An acidic protein surface poses a chemical problem for any binder. Its carboxylates are well hydrated, so burying one is costly unless a hydrogen-bond donor or a positive charge replaces the lost water, while any nonpolar groups among them need partners of matching shape. The target here was a DUF6894 family protein from Mesorhizobium, rich in aspartate and glutamate, and the binder was a nanobody.

Target sequence: MPRFFFDLADDGEIHPDTEGVDLPTLESVENEATRALLEIVKDQKSHGFREVAFRVRDQASQLFVVKVTFELSREVRDG

Starting nanobody: QVQLQESGGGLVQAGGSLRLSCAASGRTSSSYAIGWFRQAPGTEREFVAAISRSDGSTYYADSVKGRFTISIDKAKNTVYLQMNSLKPEDTAVYYCAAGFSLRRTFGIRYWGQGTQVTVSS

Computed backbone of the complex, before any changes:
């Protein structure tokens, strides 16, 4: 079973995954990375802008990046 | 590197209580959550409880909800698991874990060495 590594990029800081995980297909890797990112964003309070990403690789190369961007913009109100 | 050291395991009678501790040391800034897993012989390691280091939100497996309480002392970087109304099926090695998402193995970055909890009937 192929092994994939999920490096986390959060607030400009990279947190390498040194252990990795065995997953059967690239589609399963994409689904797991997406679900985990959404959990991270849901579980942490955002101050108006937050960007979190998994940079997914195998032992040989970078494969893809899954990124979530949260932005809260408030409109100025008259009166 | 983060090191996790569990303590507080032991033998206890059914209906009793036990408190586990997990002391974290090293660079903990990369770990959003800390919590507990357990593994009984012949089974897969299962999630027990977690607490968010950012807002203190707690999460529990259905099998322990209402009986176990997780808490954190941020000043000591120590997480506690208060286990009440213990049952024989709670018997397992309990592992402290830390990472970005404790619901998935790839979200876990660090494991403790484990502490045995044995609940006799």
């Amino acid at each position: 079973m192929p092994r994939f590594f999920f490096d986390l990029a959060d607030d400009g800081e990279i947190h390498p995954d040194t252990e990795g995980v065995d997953l059967p297909t690239l589609e399963s890797v994409e689904n797991e990375a997406t679900r985990a990112l959404l959990e991270i964003v849901k579980d942490q309070k955002s101050h108006g802008f937050r960007e979190v990403a998994f940079r997914v690789r195998d032992q040989a190369s970078q494969l893809f990046v899954v990124k979530v961007t949260f932005e809260l913009s408030r409109e100025v109100r008259d009166g | 590197q983060v090191q996790l050291q569990e303590s507080g395991g032991g033998l206890v009678q059914a209906g009793g209580s036990l408190r586990l501790s997990c002391a974290a040391s090293g660079r903990t800034s990369s770990s959003y959550a800390i919590g507990w897993f357990r593994q009984a012989p012949g089974t897969e390691r299962e999630f027990v409880a977690a607490i968010s280091r950012s807002d203190g939100s707690t999460y529990y497996a259905d099998s322990v909800k209402g009986r176990f309480t997780i808490s954190i002392d941020k000043a000591k970087n120590t997480v506690y698991l208060q286990m009440n109304s213990l049952k024989p099926e709670d018997t397992a090695v309990y592992y402290c874990a830390a990472g970005f998402s404790l619901r998935r193995t790839f979200g876990i970055r660090y494991w403790g060495q484990g502490t045995q909890v044995t609940v006799s009937s």

All structures and outcomes below are model-based predictions, and none was tested experimentally. Residues are numbered sequentially along each chain, not by an antibody scheme. The starting design, which could not be placed reliably on the target, was the current lead at the outset.

## Trial 1: position 29

With lysine in place of the binder's Ser29, in CDR1, the nanobody was predicted to bind about equally well. A positive charge might suit an acidic target, but neither version settled into a dependable orientation, so no salt bridge could be inferred.

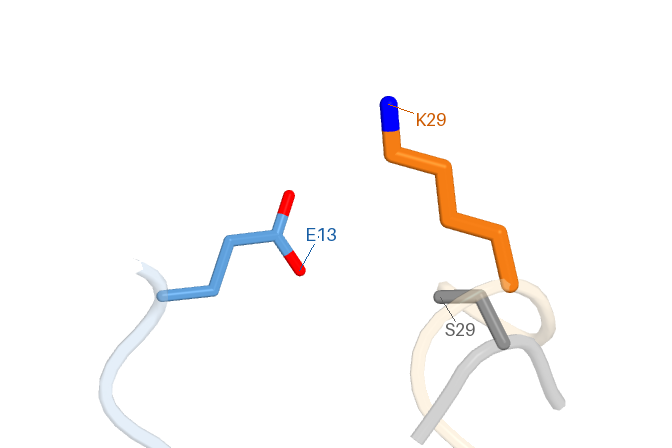
Lysine in place of Ser29 near target Glu13, with the old side chain gray, the new one orange and target residues blue, as in all close-ups. In every panel, a dashed line is a polar contact in that particular model; some don't hold up in repeat predictions, and the text doesn't count them.

## Trial 2: positions 33 and 55

The variant with tyrosine in place of Ala33 in CDR1 and glutamate in place of Asp55 in CDR2 performed on par with the current lead in the predictions. One mutation added a ring and the other lengthened an acid, but the binding mode stayed unresolved.

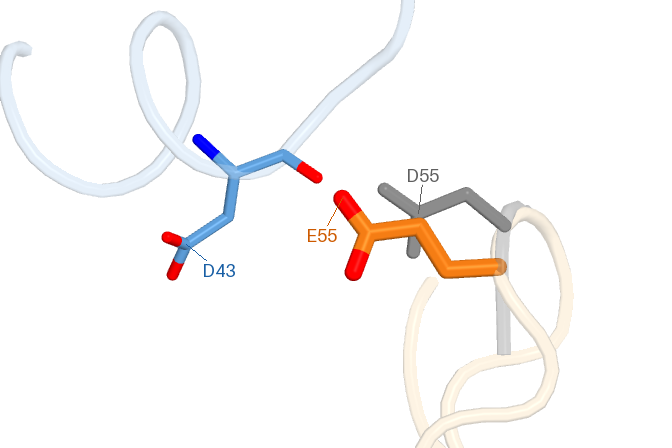
Glutamate in place of Asp55, shown with target Asp43.

## Trial 3: position 29

With leucine in place of the binder's Ser29, computed affinity was about level with the current lead. Leucine helps when it can be buried against a nonpolar partner, and the uncertain structures identified none.

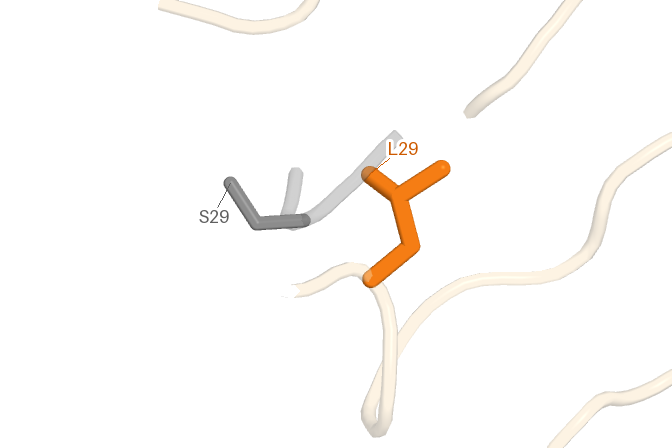
Leucine in place of Ser29, with no target residue close enough to draw.

## Trial 4: position 27

Carrying isoleucine in place of the binder's Arg27, in CDR1, the modelled complex appeared about as stable as the current lead. With no trustworthy placement before or after, this said little about the value of the lost charge.

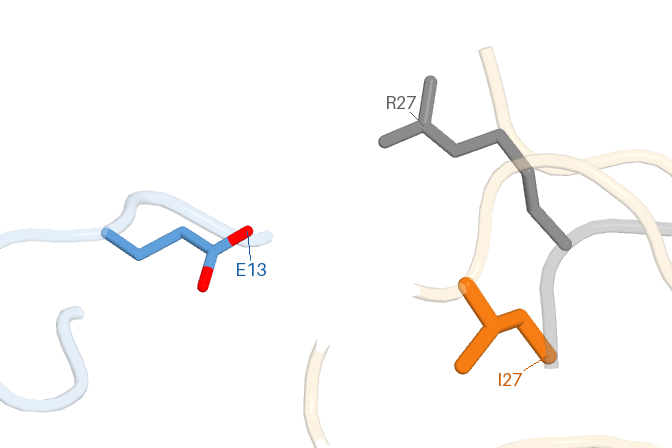
Isoleucine in place of Arg27, shown with target Glu13.

## Trial 5: positions 55 and 106

Glutamate in place of Asp55, together with histidine in place of Phe106 in CDR3, gave a binder likely on par with the current lead. Histidine is smaller and more polar than phenylalanine, but neither ring could be assigned reliable contacts.

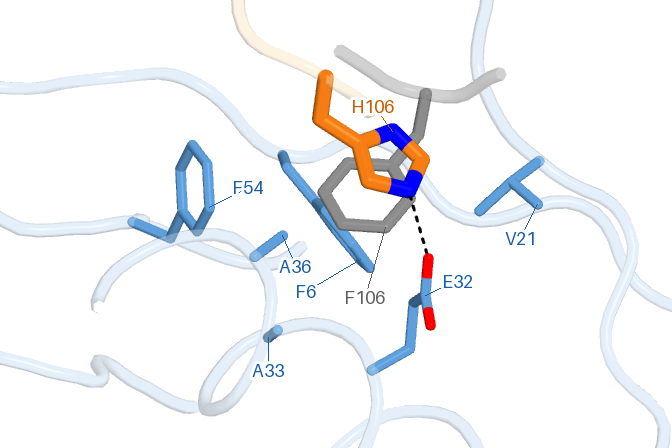
Histidine in place of Phe106, among target Phe6, Val21, Glu32, Ala33, Ala36 and Phe54.

## Trial 6: positions 29 and 33

Introduced together into the binder, lysine in place of Ser29 and tyrosine in place of Ala33 left predicted affinity essentially conserved. The orientation on the target remained uncertain, and neither mutation was kept.

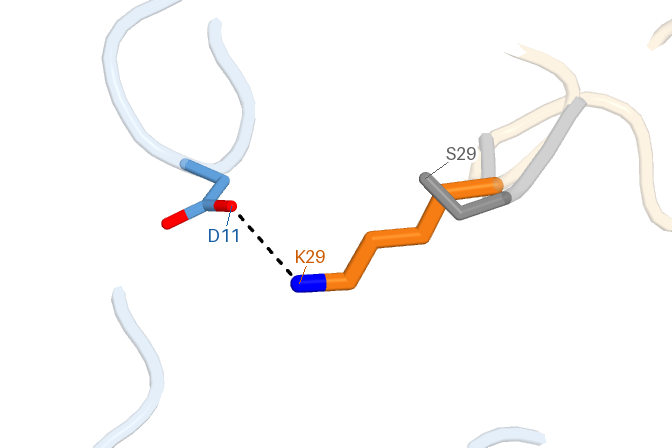
Lysine in place of Ser29 near target Asp11, with the old binder laid onto the new pose.

## Trial 7: positions 104 and 109

With lysine in place of Arg104 and valine in place of Arg109, both in CDR3, the nanobody was predicted to bind worse. No reliable contacts were available to explain this. Losing two guanidinium groups, both good partners for carboxylates, may have mattered, but their effects could not be separated.

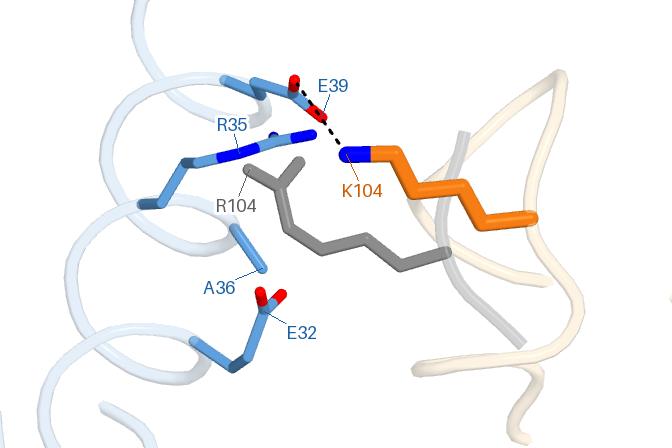
Lysine in place of Arg104, beside target Glu32, Arg35, Ala36 and Glu39.

## Trial 8: positions 31 and 55

The variant with tyrosine in place of Ser31 in CDR1 and glutamate in place of Asp55 was predicted to perform better against the target, and it became the current lead. A credible binding mode now emerged. The binder's Tyr31 had no consistent partner, however, and its Glu55 only grazed target Asp43, Gln44 and Lys45, so these contacts did not explain the gain. Glu55 had brought no improvement in other pairings and Tyr31 had not been tried alone, leaving the credit with the pair.

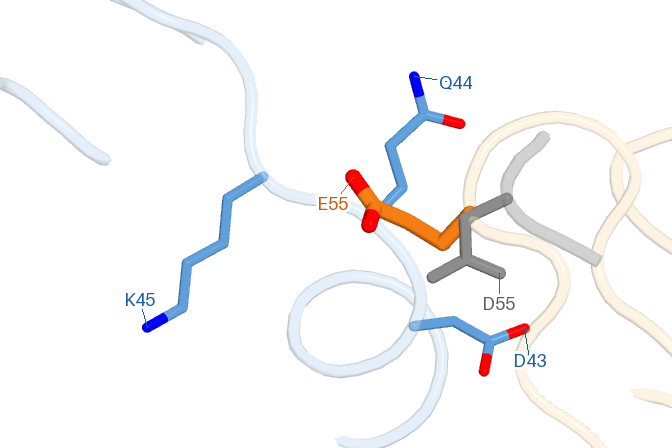
Glutamate in place of Asp55, beside target Asp43, Gln44 and Lys45.

## Trial 9: positions 103 and 106

With proline in place of Arg103 and arginine in place of Phe106, both in CDR3, computed affinity declined steeply relative to the current lead. The binder's Arg103 had formed a salt bridge with target Glu39, and its Phe106 had nestled against target Phe6, Val21, Glu32, Ala36 and Phe54. The variant could no longer be placed reliably. Proline removed a charge and constrained the backbone, while arginine brought a charge to a largely nonpolar patch. Either could have been damaging.

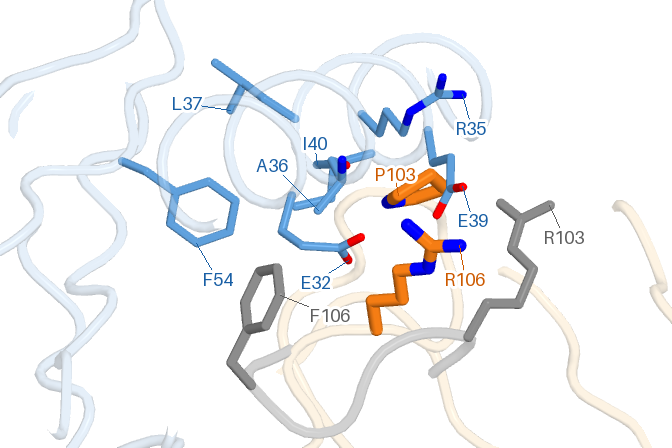
Arginine in place of Phe106 and proline in place of Arg103, laid onto the earlier pose near target Glu32, Ala36, Glu39 and Phe54.

## Trial 10: positions 32 and 106

Carrying phenylalanine in place of Tyr32 in CDR1 and tyrosine in place of Phe106, the modelled complex appeared less stable than the current lead. The binder's Tyr32 had rested against target Ile40 and Gln44 and hydrogen-bonded to Arg50, but the variant had no well-defined binding mode. In effect, a hydroxyl was taken from a ring with a polar partner and added to one in nonpolar surroundings. Either change might account for the decline.

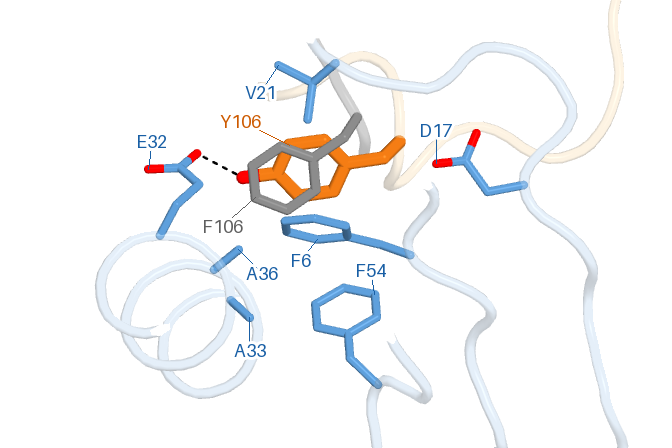
Tyrosine in place of Phe106, with target residues including Phe6, Val21, Glu32 and Phe54.

## Trial 11: position 109

Valine in place of the binder's Arg109 made a likely poorer binder than the current lead. The arginine had hydrogen-bonded to the backbone of target Phe6 and Pro16 and lain against Asp17, whereas the variant's placement was uncertain. Valine has neither the reach nor the side-chain donors for those bonds, which probably explains this decline and may have contributed to that in trial 7.

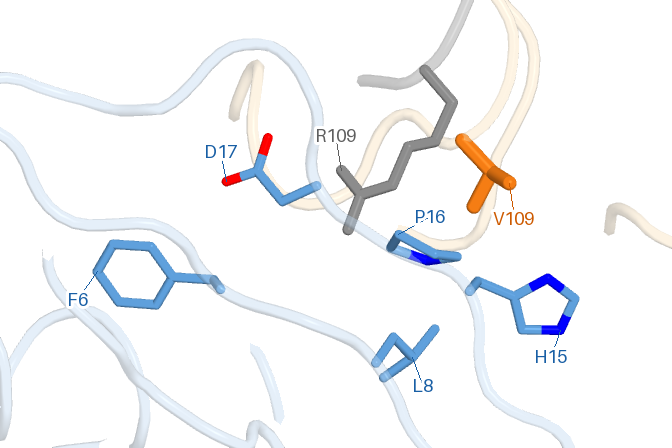
Valine in place of Arg109, near target Phe6, Leu8, His15, Pro16 and Asp17.

## Trial 12: positions 29 and 57

Introduced together, lysine in place of the binder's Ser29 and threonine in place of its Ser57, in CDR2, gave a greatly improved predicted affinity. Both entered the current lead. Lys29, like the serine before it, merely brushed target Glu13 and His15. Ser57 had lacked a stable partner, but Thr57 hydrogen-bonded to target Asp43 and pressed against it. The binder's Ser52 and the backbone of its Glu55 also engaged Asp43, while its Tyr32 lost the bond to target Arg50 and gained contact with Asp10.

Threonine keeps serine's hydroxyl and adds a methyl group that can help orient it. The contacts therefore pointed toward Thr57, although it was not tested without Lys29.

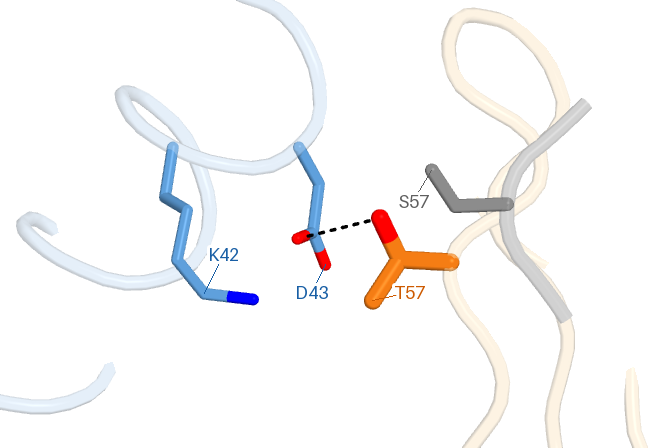
Threonine in place of Ser57, beside target Lys42 and Asp43.

## Trial 13: position 33

With tyrosine in place of the binder's Ala33, the nanobody was predicted to bind better, and this variant became the current lead. Alanine had made no lasting contact. Tyrosine reached target Asp43, lying against it and hydrogen-bonding both to it and to the backbone of target Glu39. This apparently outweighed losses elsewhere, including the contacts of the binder's Ser101 with target Ala36 and Glu39. The same mutation had brought no gain in trials 2 and 6, perhaps because it needed an already settled interface.

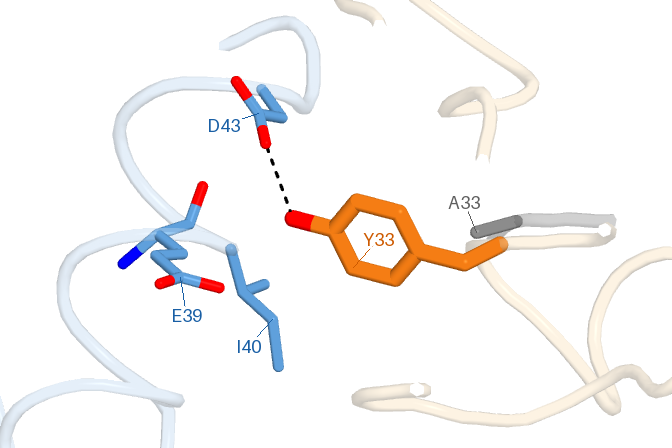
Tyrosine in place of Ala33, beside target Glu39, Ile40 and Asp43.

## Trial 14: position 106

The variant with histidine in place of the binder's Phe106 performed far worse than the current lead in the predictions. Phenylalanine had fitted against target Phe6, Val29, Glu32, Ala33 and Phe54, and without it the binding mode became uncertain. Histidine offers less nonpolar surface and is costlier to strip of water. Its neutral showing in trial 5 probably reflected a design with no defined interface to lose.

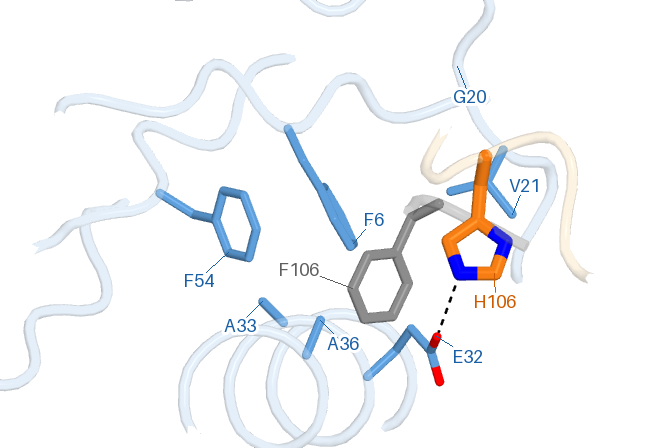
Histidine in place of Phe106, with target residues including Phe6, Glu32, Ala33 and Phe54.

## Trial 15: positions 106 and 107

With histidine in place of Phe106 and leucine in place of Gly107, both in CDR3, computed affinity fell far below the current lead. His106 touched target Phe6, Val21 and Glu32 and hydrogen-bonded to Glu32, but lacked phenylalanine's contacts with Val29, Ala33 and Phe54. Leu107 reached target Phe54, where glycine had had no regular partner. Meanwhile the binder's Tyr33 lost its hold on target Glu39 and Asp43. The new contacts evidently did not compensate.

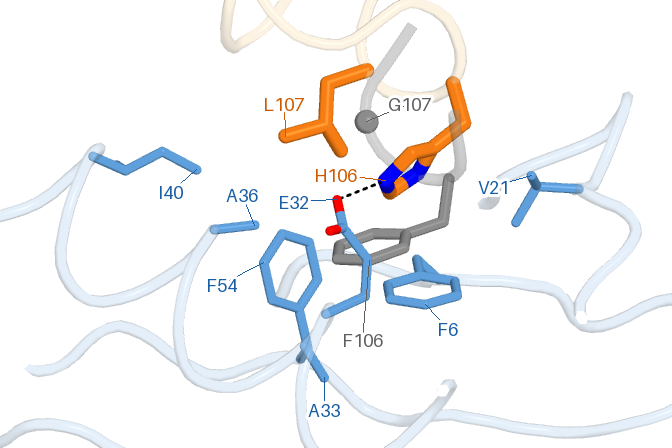
Histidine in place of Phe106 and leucine in place of Gly107, near target Phe6, Glu32, Ile40 and Phe54.

## Trial 16: position 107

Carrying only leucine in place of the binder's Gly107, the modelled complex appeared much less stable than the current lead. Leucine added contacts with target Ile40 and Phe54, and the binder's Arg103 gained a salt bridge with target Asp43. Yet the binder's Tyr33 again lost its bonds to target Glu39 and Asp43. The added bulk may have wedged the partners into a poorer fit, or the loop may need glycine's backbone freedom.

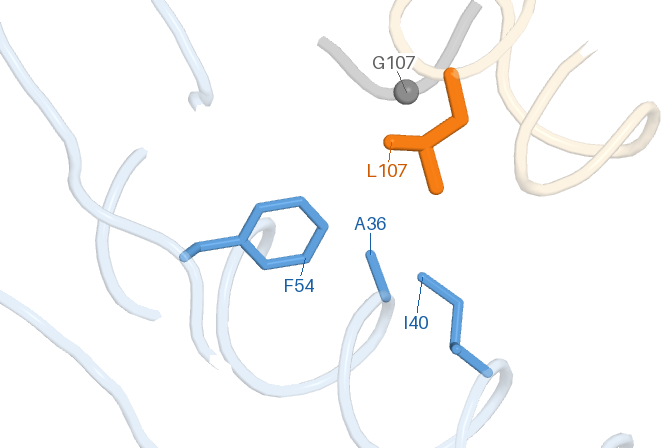
Leucine in place of Gly107, beside target Ala36, Ile40 and Phe54.

## Trial 17: positions 57 and 106

Serine in place of Thr57, combined with histidine in place of Phe106, gave a likely far poorer binder than the current lead. The nanobody shifted on the target. Its Ser57 did not keep threonine's grip on target Asp43, and its Tyr33 lost both hydrogen bonds. His106 bonded to target Glu32 but missed Val29, Ala33 and Phe54. Since histidine alone had already been very costly, serine's share could not be judged.

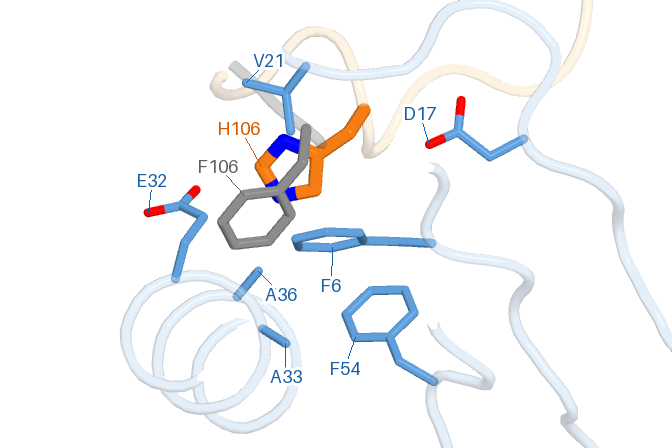
Histidine in place of Phe106, with target residues including Phe6, Glu32, Ala36 and Phe54.

## The final design

The best design overall came from trial 13 and carried Lys29, Tyr31, Tyr33, Glu55 and Thr57. It was predicted to bind far better than the start, with a confidently modelled interface.

Final sequence: QVQLQESGGGLVQAGGSLRLSCAASGRTKSYYYIGWFRQAPGTEREFVAAISRSEGTTYYADSVKGRFTISIDKAKNTVYLQMNSLKPEDTAVYYCAAGFSLRRTFGIRYWGQGTQVTVSS

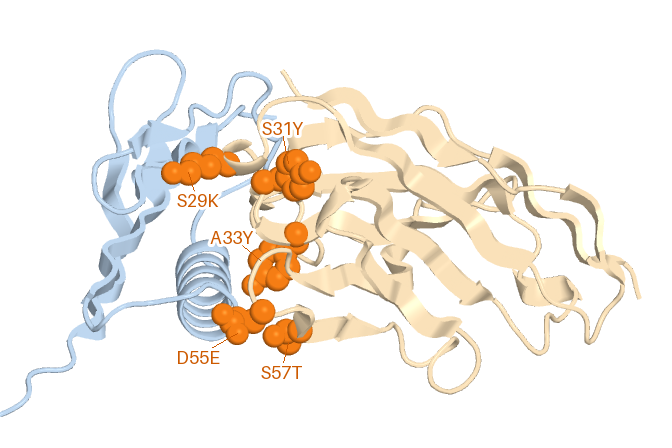
The final complex, with the target pale blue, the binder pale orange and side chains that differ from the start as orange spheres.

## What this target wants

The predictions favored hydroxyl-bearing side chains around target Asp43, supplied by the binder's Tyr33, Ser52, Thr57 and Tyr59, with a further backbone bond from Glu55. The binder's Tyr32 suited a mixed surface, lying against target Leu8, Ile40 and Gln44 while bonding to Asp10.

In CDR3, the favored design set Phe106 against the nonpolar patch around target Phe6 and Phe54, and Phe100 against target Leu8 and His15. Arginines served the polar surroundings: the binder's Arg103 and Arg104 paired with target Glu39, Arg104 also with Glu32, and Arg109 bonded to the backbone of target Phe6. In CDR1, Arg27 paired with target Glu13. Of these arginines, only Arg109 was changed alone within a defined interface.

The predictions disfavored a more polar residue at binder position 106, a bulky one in place of Gly107, and a short nonpolar one in place of Arg109. They favored keeping the CDR3 anchor intact while adding well-placed donors around target Asp43.